The target is a DUF3293 domain-containing protein from Burkholderiaceae, possibly one domain of a longer chain. The site runs along an exposed β-strand, flanked by the N-terminal helix and the C-terminal tail, and the binder is a 63-residue minibinder. Every structure and binding effect here comes from computation, so treat them as plausible estimates that nobody has measured.

Target sequence: MNHETLAAYMATLYRIHTQPAIDVRIGETNAAVAALLALHRVESAVFVTAFNPFSRRLGDEQNAARQHRLAEYLDGLTLAAIAGAGIDPTGAWPAETSLLALGATSATADDLMREFEQNAVVVIDRKGSVRLLLHPQLRDAPSLG

Starting binder: MIVTLKEEELPPELRERLRELLQNGTIAIEFPDDMTEEEARELFVEWFGEEVWEAYEEAERRR

Here is the predicted structure of the unmutated complex.
Amino acid sequence: MNHETLAAYMATLYRIHTQPAIDVRIGETNAAVAALLALHRVESAVFVTAFNPFSRRLGDEQNAARQHRLAEYLDGLTLAAIAGAGIDPTGAWPAETSLLALGATSATADDLMREFEQNAVVVIDRKGSVRLLLHPQLRDAPSLG
Amino acid sequence: MIVTLKEEELPPELRERLRELLQNGTIAIEFPDDMTEEEARELFVEWFGEEVWEAYEEAERRR
Repeated sequence: MNHETLAAYMATLYRIHTQPAIDVRIGETNAAVAALLALHRVESAVFVTAFNPFSRRLGDEQNAARQHRLAEYLDGLTLAAIAGAGIDPTGAWPAETSLLALGATSATADDLMREFEQNAVVVIDRKGSVRLLLHPQLRDAPSLG
Repeated sequence: MIVTLKEEELPPELRERLRELLQNGTIAIEFPDDMTEEEARELFVEWFGEEVWEAYEEAERRR
């Protein structure tokens, strides 16, 4: 993963489509997301997308199919999921449809990154601490930027 | 390994450099469990530079 890709992850606004929406950023401690985890009686969650494997841009249809497989994968693990999106605060790229996997652990996150070819995912703990978890086998992925 | 570093833990000159990279002023990166500390350090230094890693080490010593 190169520096520009890492910076993009760090700058992204991760929106959880609750009512009202909860927005989180890497490095913050967010009370609303902590309350959400407590409400669902889970100790952790993982915010993940299947879009654009290893930051390679795919077409809308391909990304939608990948996101559908992600939803099926989480359902197979019996993990509740809340819709969300990764949002570029500058507006330079379109939002990436995402899912907040409630109850997912760092081990689950490793599996998700391997299965859906993602450089990183966002991990949230019970205190609402928001961290970027990197792929178990980091490597450069083709970049369109 | 989890590397956290708050903006106030940085020397002033490094804060400016990292603000261009980090909008909330905090680094919060979890490296894979099977990555050695040396491998994680090398990646961190590639991204943020040696001086930022030294600031992280200083912050860890004070915690």

In the starting model, the binder's second strand pairs with the target's strand through backbone hydrogen bonds to Leu132 and Leu134. The binder's first helix and the following loop lie against target His3, Ala7, Met10 and Ala11, while its second helix reaches target Met1, Leu6 and Leu138. Each design is built on the best one so far, which I call the template, and is compared with it.

The first design changes Ile2 to Thr and Ala28 to Leu, and is predicted to bind far worse. Both original residues lie against target Arg131, and Ala28 also hydrogen bonds through its backbone to target Leu132. The variant has no reliable docked structure, so its contacts are unknown. Leucine may crowd the paired strands, or threonine may offer too little nonpolar surface to the arginine's long side chain.

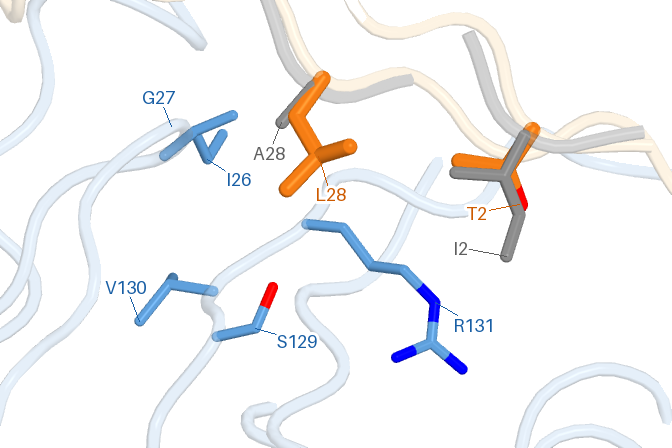
Binder Ala28 to Leu and Ile2 to Thr near target Ile26, Val130 and Arg131, with old side chains in gray, new ones in orange and target residues in blue. Dashes in these pictures mark polar contacts in a single prediction; the text counts only contacts that most of the models share.

Gln23 to Asp with Glu30 to Phe gives a large predicted loss. Gln23 touches target Ala11. Glu30, in the pairing strand, forms a salt bridge with target Arg131, rests against Leu133 and makes backbone hydrogen bonds to Leu132 and Leu134. The variant cannot be placed with confidence. Phenylalanine cannot supply the salt bridge, which is a plausible cause, though the new aspartate may contribute.

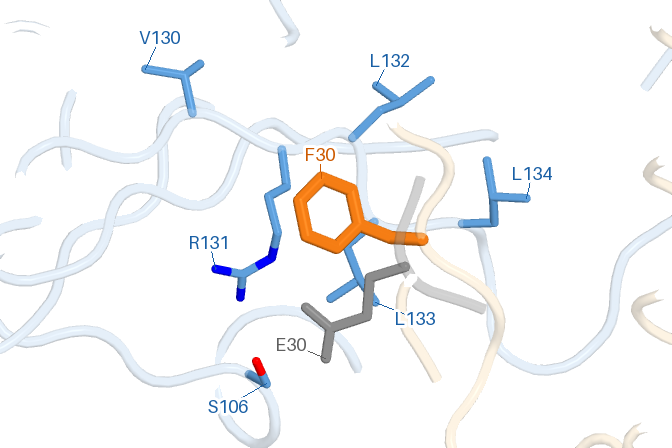
Binder Glu30 to Phe, overlaid on the template's pose, with target Ser106, Arg131 and Leu133.

Next come Glu30 to Ala and Phe48 to Pro, and predicted affinity falls steeply. Again no trustworthy complex emerges. Alanine removes the charge that faces target Arg131. Proline removes the ring that covers target Leu6 and, having no backbone NH, probably distorts the binder's second helix. Either could be enough.

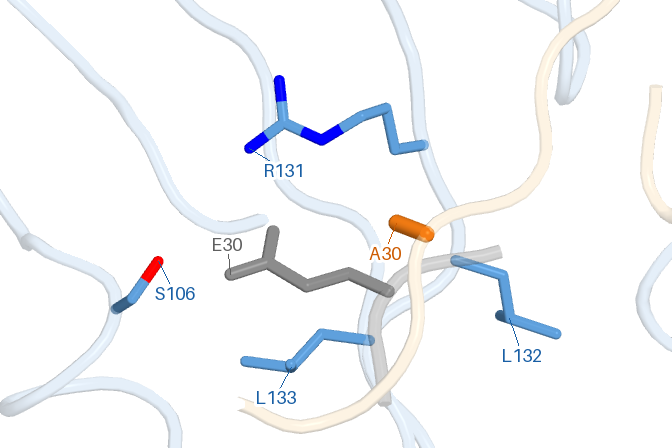
Binder Glu30 to Ala, overlaid on the template's pose, beside target Arg131, Leu132 and Leu133.

Ile29 to Tyr plus Pro32 to Ile is predicted to diminish binding severely. Ile29 sits between target Met10 and Leu134, and Pro32, just past the strand, meets target Leu134 and Pro136. With the docking uncertain, I can only infer that tyrosine is too large and polar for that nonpolar spot, or that the loop needs proline's rigidity.

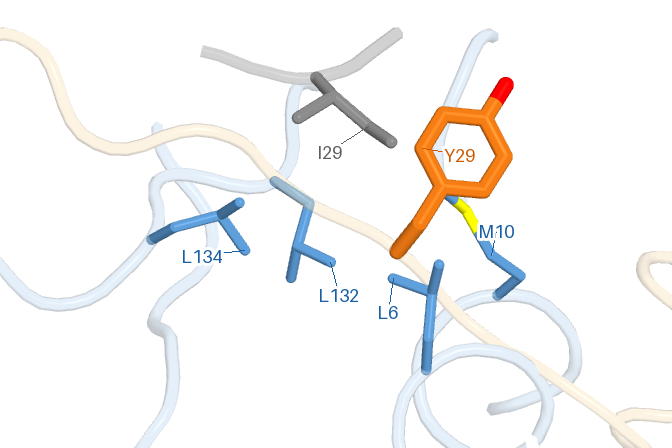
Binder Ile29 to Tyr, overlaid on the template's pose, among target Leu6, Met10, Leu132 and Leu134.

With Ile2 to Tyr and Trp47 to Phe, the binder is predicted to bind much worse. Trp47, in the second helix, contacts target Met1, His3, Leu6 and Leu134 and hydrogen bonds to the Met1 backbone. Phenylalanine is smaller and lacks the indole NH, while tyrosine changes the shape presented to target Arg131. The model settles on no dependable arrangement, and the blame cannot be divided.

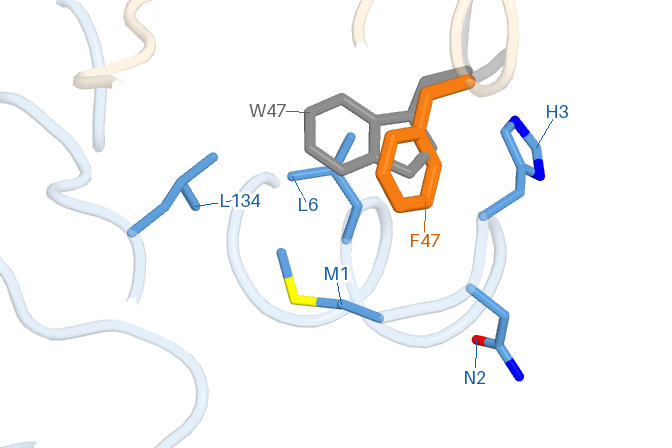
Binder Trp47 to Phe, overlaid on the template's pose, near target Met1, His3, Leu6 and Leu134.

Combining Glu30 to Arg with Asp34 to Glu brings a heavy predicted loss, with no credible pose. Loop residue Asp34 only grazes target Arg114 and Pro136, and its substitution is conservative. The likelier cause is the positive charge now facing target Arg131. Aromatic, small and basic replacements for Glu30 have all fared badly, consistent with a need for the salt bridge, although each came with another substitution.

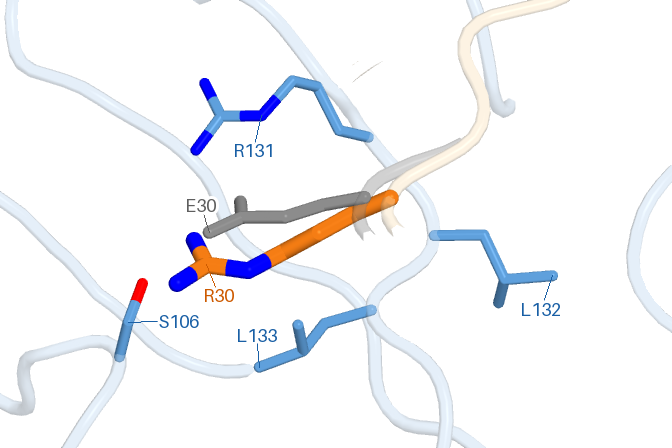
Binder Glu30 to Arg, overlaid on the template's pose, with target Ser106, Arg131 and Leu133.

Leu22 to Trp and Gln23 to Leu together lower predicted affinity. These loop residues originally touch target Met10 and Ala11, respectively, and the variant's position on the target is uncertain. Extra hydrophobic bulk may simply not fit here. The starting binder is still the template.

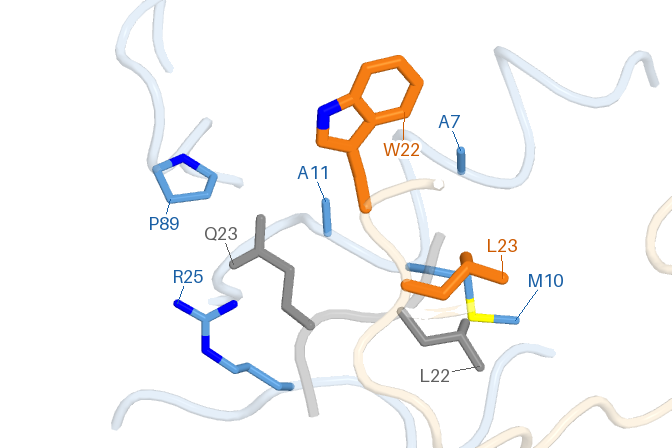
Binder Leu22 to Trp and Gln23 to Leu, overlaid on the template's pose, near target Ala7, Met10 and Ala11.

Leu21 to Tyr with Leu43 to Val is predicted to boost binding greatly. Leu21, in the first helix, touches target His3 and Ala7. Tyrosine spreads across Leu6, Ala7 and Met10 and hydrogen bonds to His3, so a flat ring with a polar tip seems to suit this helix face. In the second helix, position 43 trades target Leu138 for Arg139, which binder Pro32 now also reaches. Some contacts go, including the backbone hydrogen bonds from binder Asn24 to target Ile26 and from binder Glu30 to target Leu134. Tyrosine is the tempting explanation, but it is not tested alone. Both substitutions enter the template.

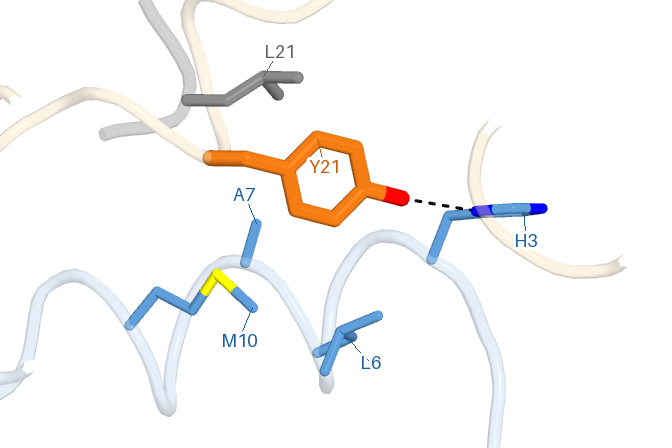
Binder Leu21 to Tyr against target His3, Leu6, Ala7 and Met10.

Asp34 to Ser and Glu46 to Ser yield a predicted gain. Asp34 has no stable target contact in the template, and serine just brushes target Pro136. Glu46 skims target Ala141, whereas Ser46 sits against Asp140, so removing a negative charge near that aspartate may relieve repulsion. The hydrogen bonds to target Ile26 and Leu134 return, and binder Glu20 meets target Ala7, although Pro32 leaves target Arg139 and Asn24 loses a bond to the target's Met10 backbone. Both serines are kept.

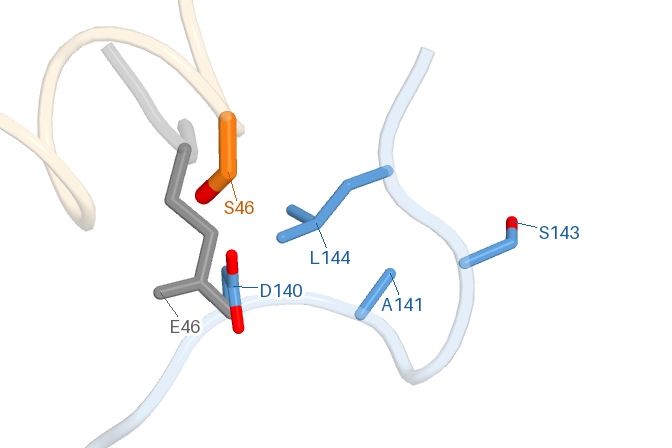
Binder Glu46 to Ser beside target Asp140, Ala141, Ser143 and Leu144.

After Thr4 to Glu and Gln23 to Ser, predicted affinity rises. Gln23 has only a glancing contact with target Ala11, but serine tucks against target Ile26 and hydrogen bonds to the backbones of Met10 and Ile26, while binder Asn24 gives up its own Ile26 bond. A short hydroxyl side chain may fit where aspartate and leucine did not, though those came with other substitutions. In the first strand, Thr4 makes no lasting contact and Glu4 comes just within reach of target Arg131, perhaps adding some electrostatic attraction. This design becomes the template.

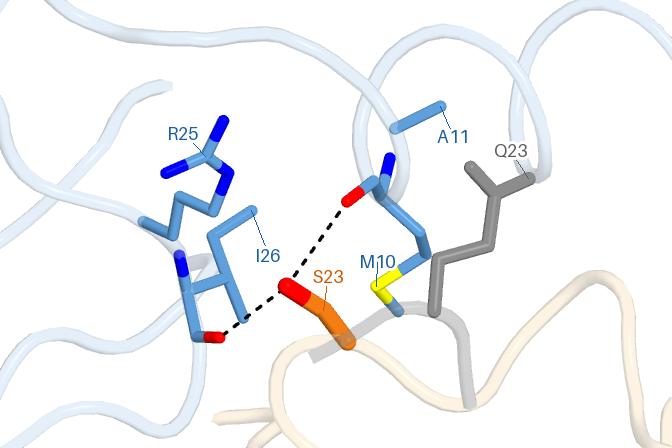
Binder Gln23 to Ser with target Met10, Ala11, Arg25 and Ile26.

Glu20 to Pro with Met35 to Trp leaves predicted binding about level. Loop residue Met35 lies against target Leu138 and Arg139. Tryptophan keeps those contacts and adds Pro136, including a hydrogen bond to its backbone. Proline at 20, however, has only a faint hold on target Ala7, and neighboring Tyr21 loses its hydrogen bond to target His3. A gain and a loss may cancel, or neither may matter much. The template stays.

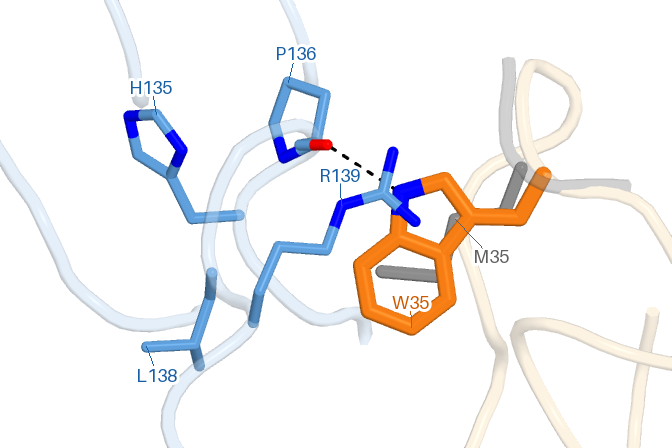
Binder Met35 to Trp near target His135, Pro136, Leu138 and Arg139.

Pairing Met35 to Trp with Glu42 to Arg is predicted to bind better. Tryptophan makes the same contacts as in the previous design. Glu42, in the second helix, has no steady partner, while arginine reaches the backbone of target Arg139 with a hydrogen bond. Binder Ser34 and Glu39 also engage Arg139, and Trp47 picks up target Leu144. The pair appears to grip the target's tail more fully, though neither substitution can be credited alone. Both are carried forward.

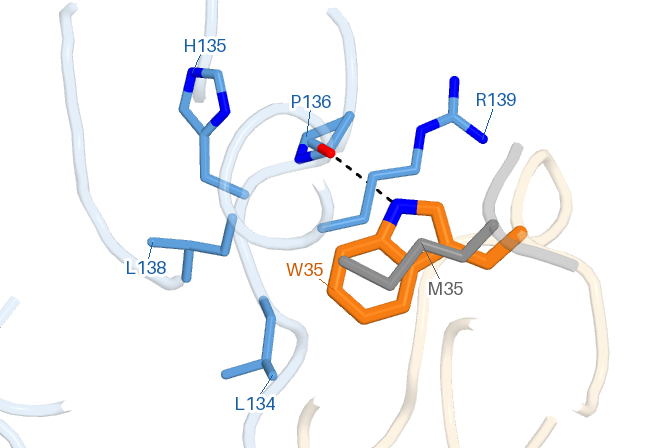
Binder Met35 to Trp with target Leu134, Pro136, Leu138 and Arg139.

For Glu20 to Met and Asn24 to Ser, the prediction is essentially unchanged. Methionine touches target Ala7 just as glutamate does. Asn24 only skirts target Ile26, Gly27 and Glu28, and Ser24 hydrogen bonds to the Ile26 backbone, but binder Ser23 loses its bond to that residue. The interaction seems merely to move along the loop, and the design is not adopted.

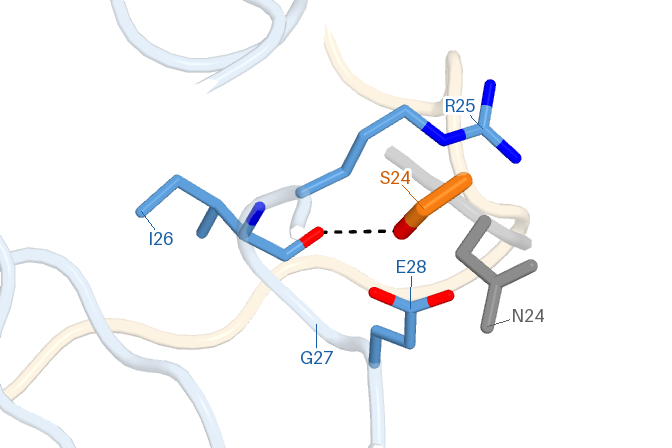
Binder Asn24 to Ser next to target Arg25, Ile26, Gly27 and Glu28.

Tyr21 to Phe plus Glu39 to Ile is predicted to diminish binding. Phenylalanine still covers target Leu6 and Ala7 and also touches His3, and Tyr21 no longer hydrogen bonds to His3 in this template anyway. Isoleucine stays against target Arg139 but cannot form Glu39's salt bridge, and binder Ser34 loses its hydrogen bond to that arginine too. The missing charge is the more likely cause. The template keeps Tyr21 and Glu39.

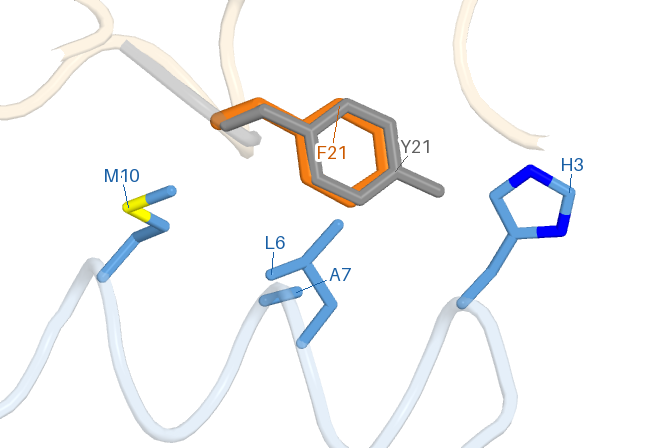
Binder Tyr21 to Phe against target His3, Leu6, Ala7 and Met10.

Ile29 to Leu with Arg42 to Gln makes little predicted difference. Leucine keeps target Met10 and exchanges Leu134 for Leu132, suggesting that this spot accepts another aliphatic residue of the same size. Glutamine loses the hydrogen bond to the target's Arg139 backbone, and binder Glu30 loses one to target Ser106. Those bonds may be dispensable, unless leucine compensates. Neither substitution is kept.

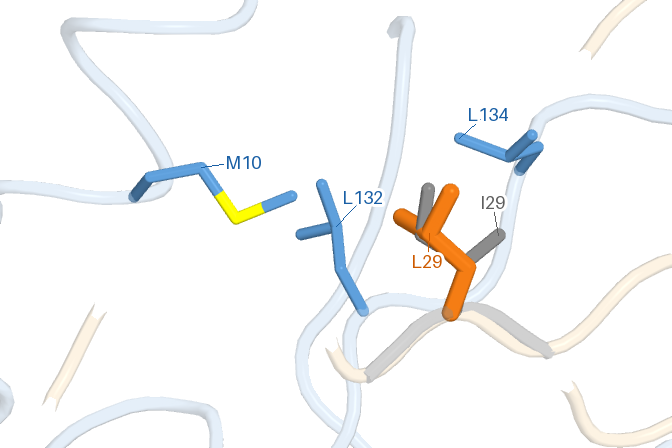
Binder Ile29 to Leu among target Met10, Leu132 and Leu134.

With Trp35 to Met and Trp47 to Phe, predicted affinity holds roughly steady, and the template is retained. Methionine still touches target Pro136, Leu138 and Arg139, without the hydrogen bond. Phe47 keeps target Met1, Leu6 and Leu144 but loses Leu134, Leu138 and a hydrogen bond to the Pro142 backbone. Its own backbone now bonds to target His3, and binder Val43 takes up Leu138. Neither tryptophan looks essential here. That casts suspicion on Ile2 to Tyr in the earlier Phe47 design, though the template was different then.

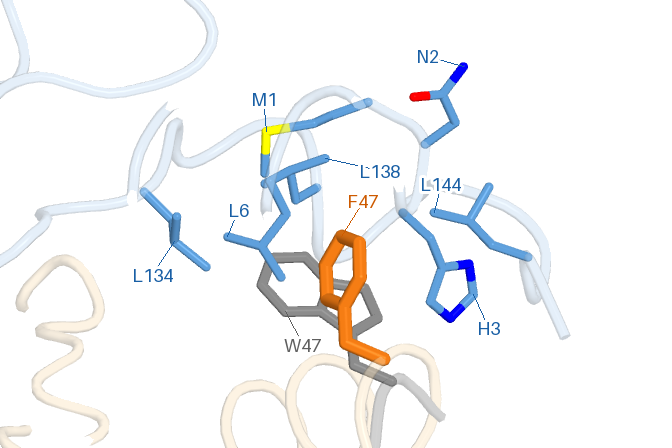
Binder Trp47 to Phe near target Met1, His3, Leu6, Leu134, Leu138 and Leu144.

The best design overall is the one that introduced Trp35 and Arg42 together. It also carries Glu4, Tyr21, Ser23, Ser34, Val43 and Ser46, and is predicted to bind far better than the start, with a confidently modelled interface.

Final binder: MIVELKEEELPPELRERLREYLSNGTIAIEFPDSWTEEEARRVFVSWFGEEVWEAYEEAERRR

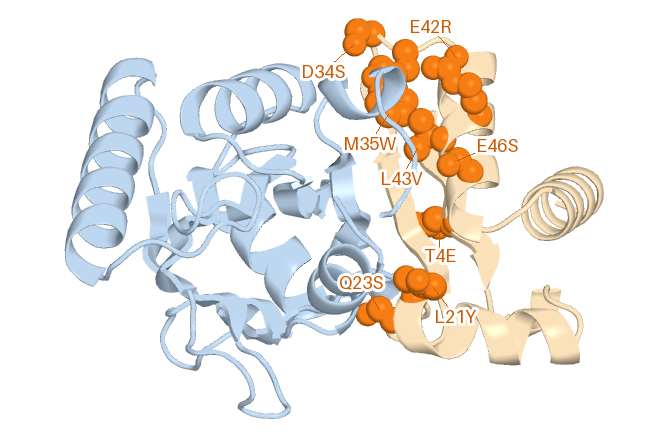
The final complex, with the target in pale blue, the binder in pale orange and side chains that differ from the start as orange spheres.

For this target, the predictions favor a binder strand paired with target Leu132 and Leu134, with small Ala28, aliphatic Ile or Leu at 29, acidic Glu30 facing target Arg131, and Pro32 just beyond. Ile2 is best left against the same arginine. Along the target's N-terminal helix they favor aromatic residues at binder positions 21, 47 and 48, with a small hydrogen-bonding residue at 23 to reach the target's Met10 and Ile26 backbones. At the target's tail they favor Glu39 opposite Arg139, Trp or Met at 35, Val43, and serines at 34 and 46, while Arg42 appears optional. Since substitutions always came in pairs, the warnings are inferences too: avoid extra bulk at 28, 29 and the 22–23 loop, proline at 48, and removing the acids that face the target's Arg131 and Arg139.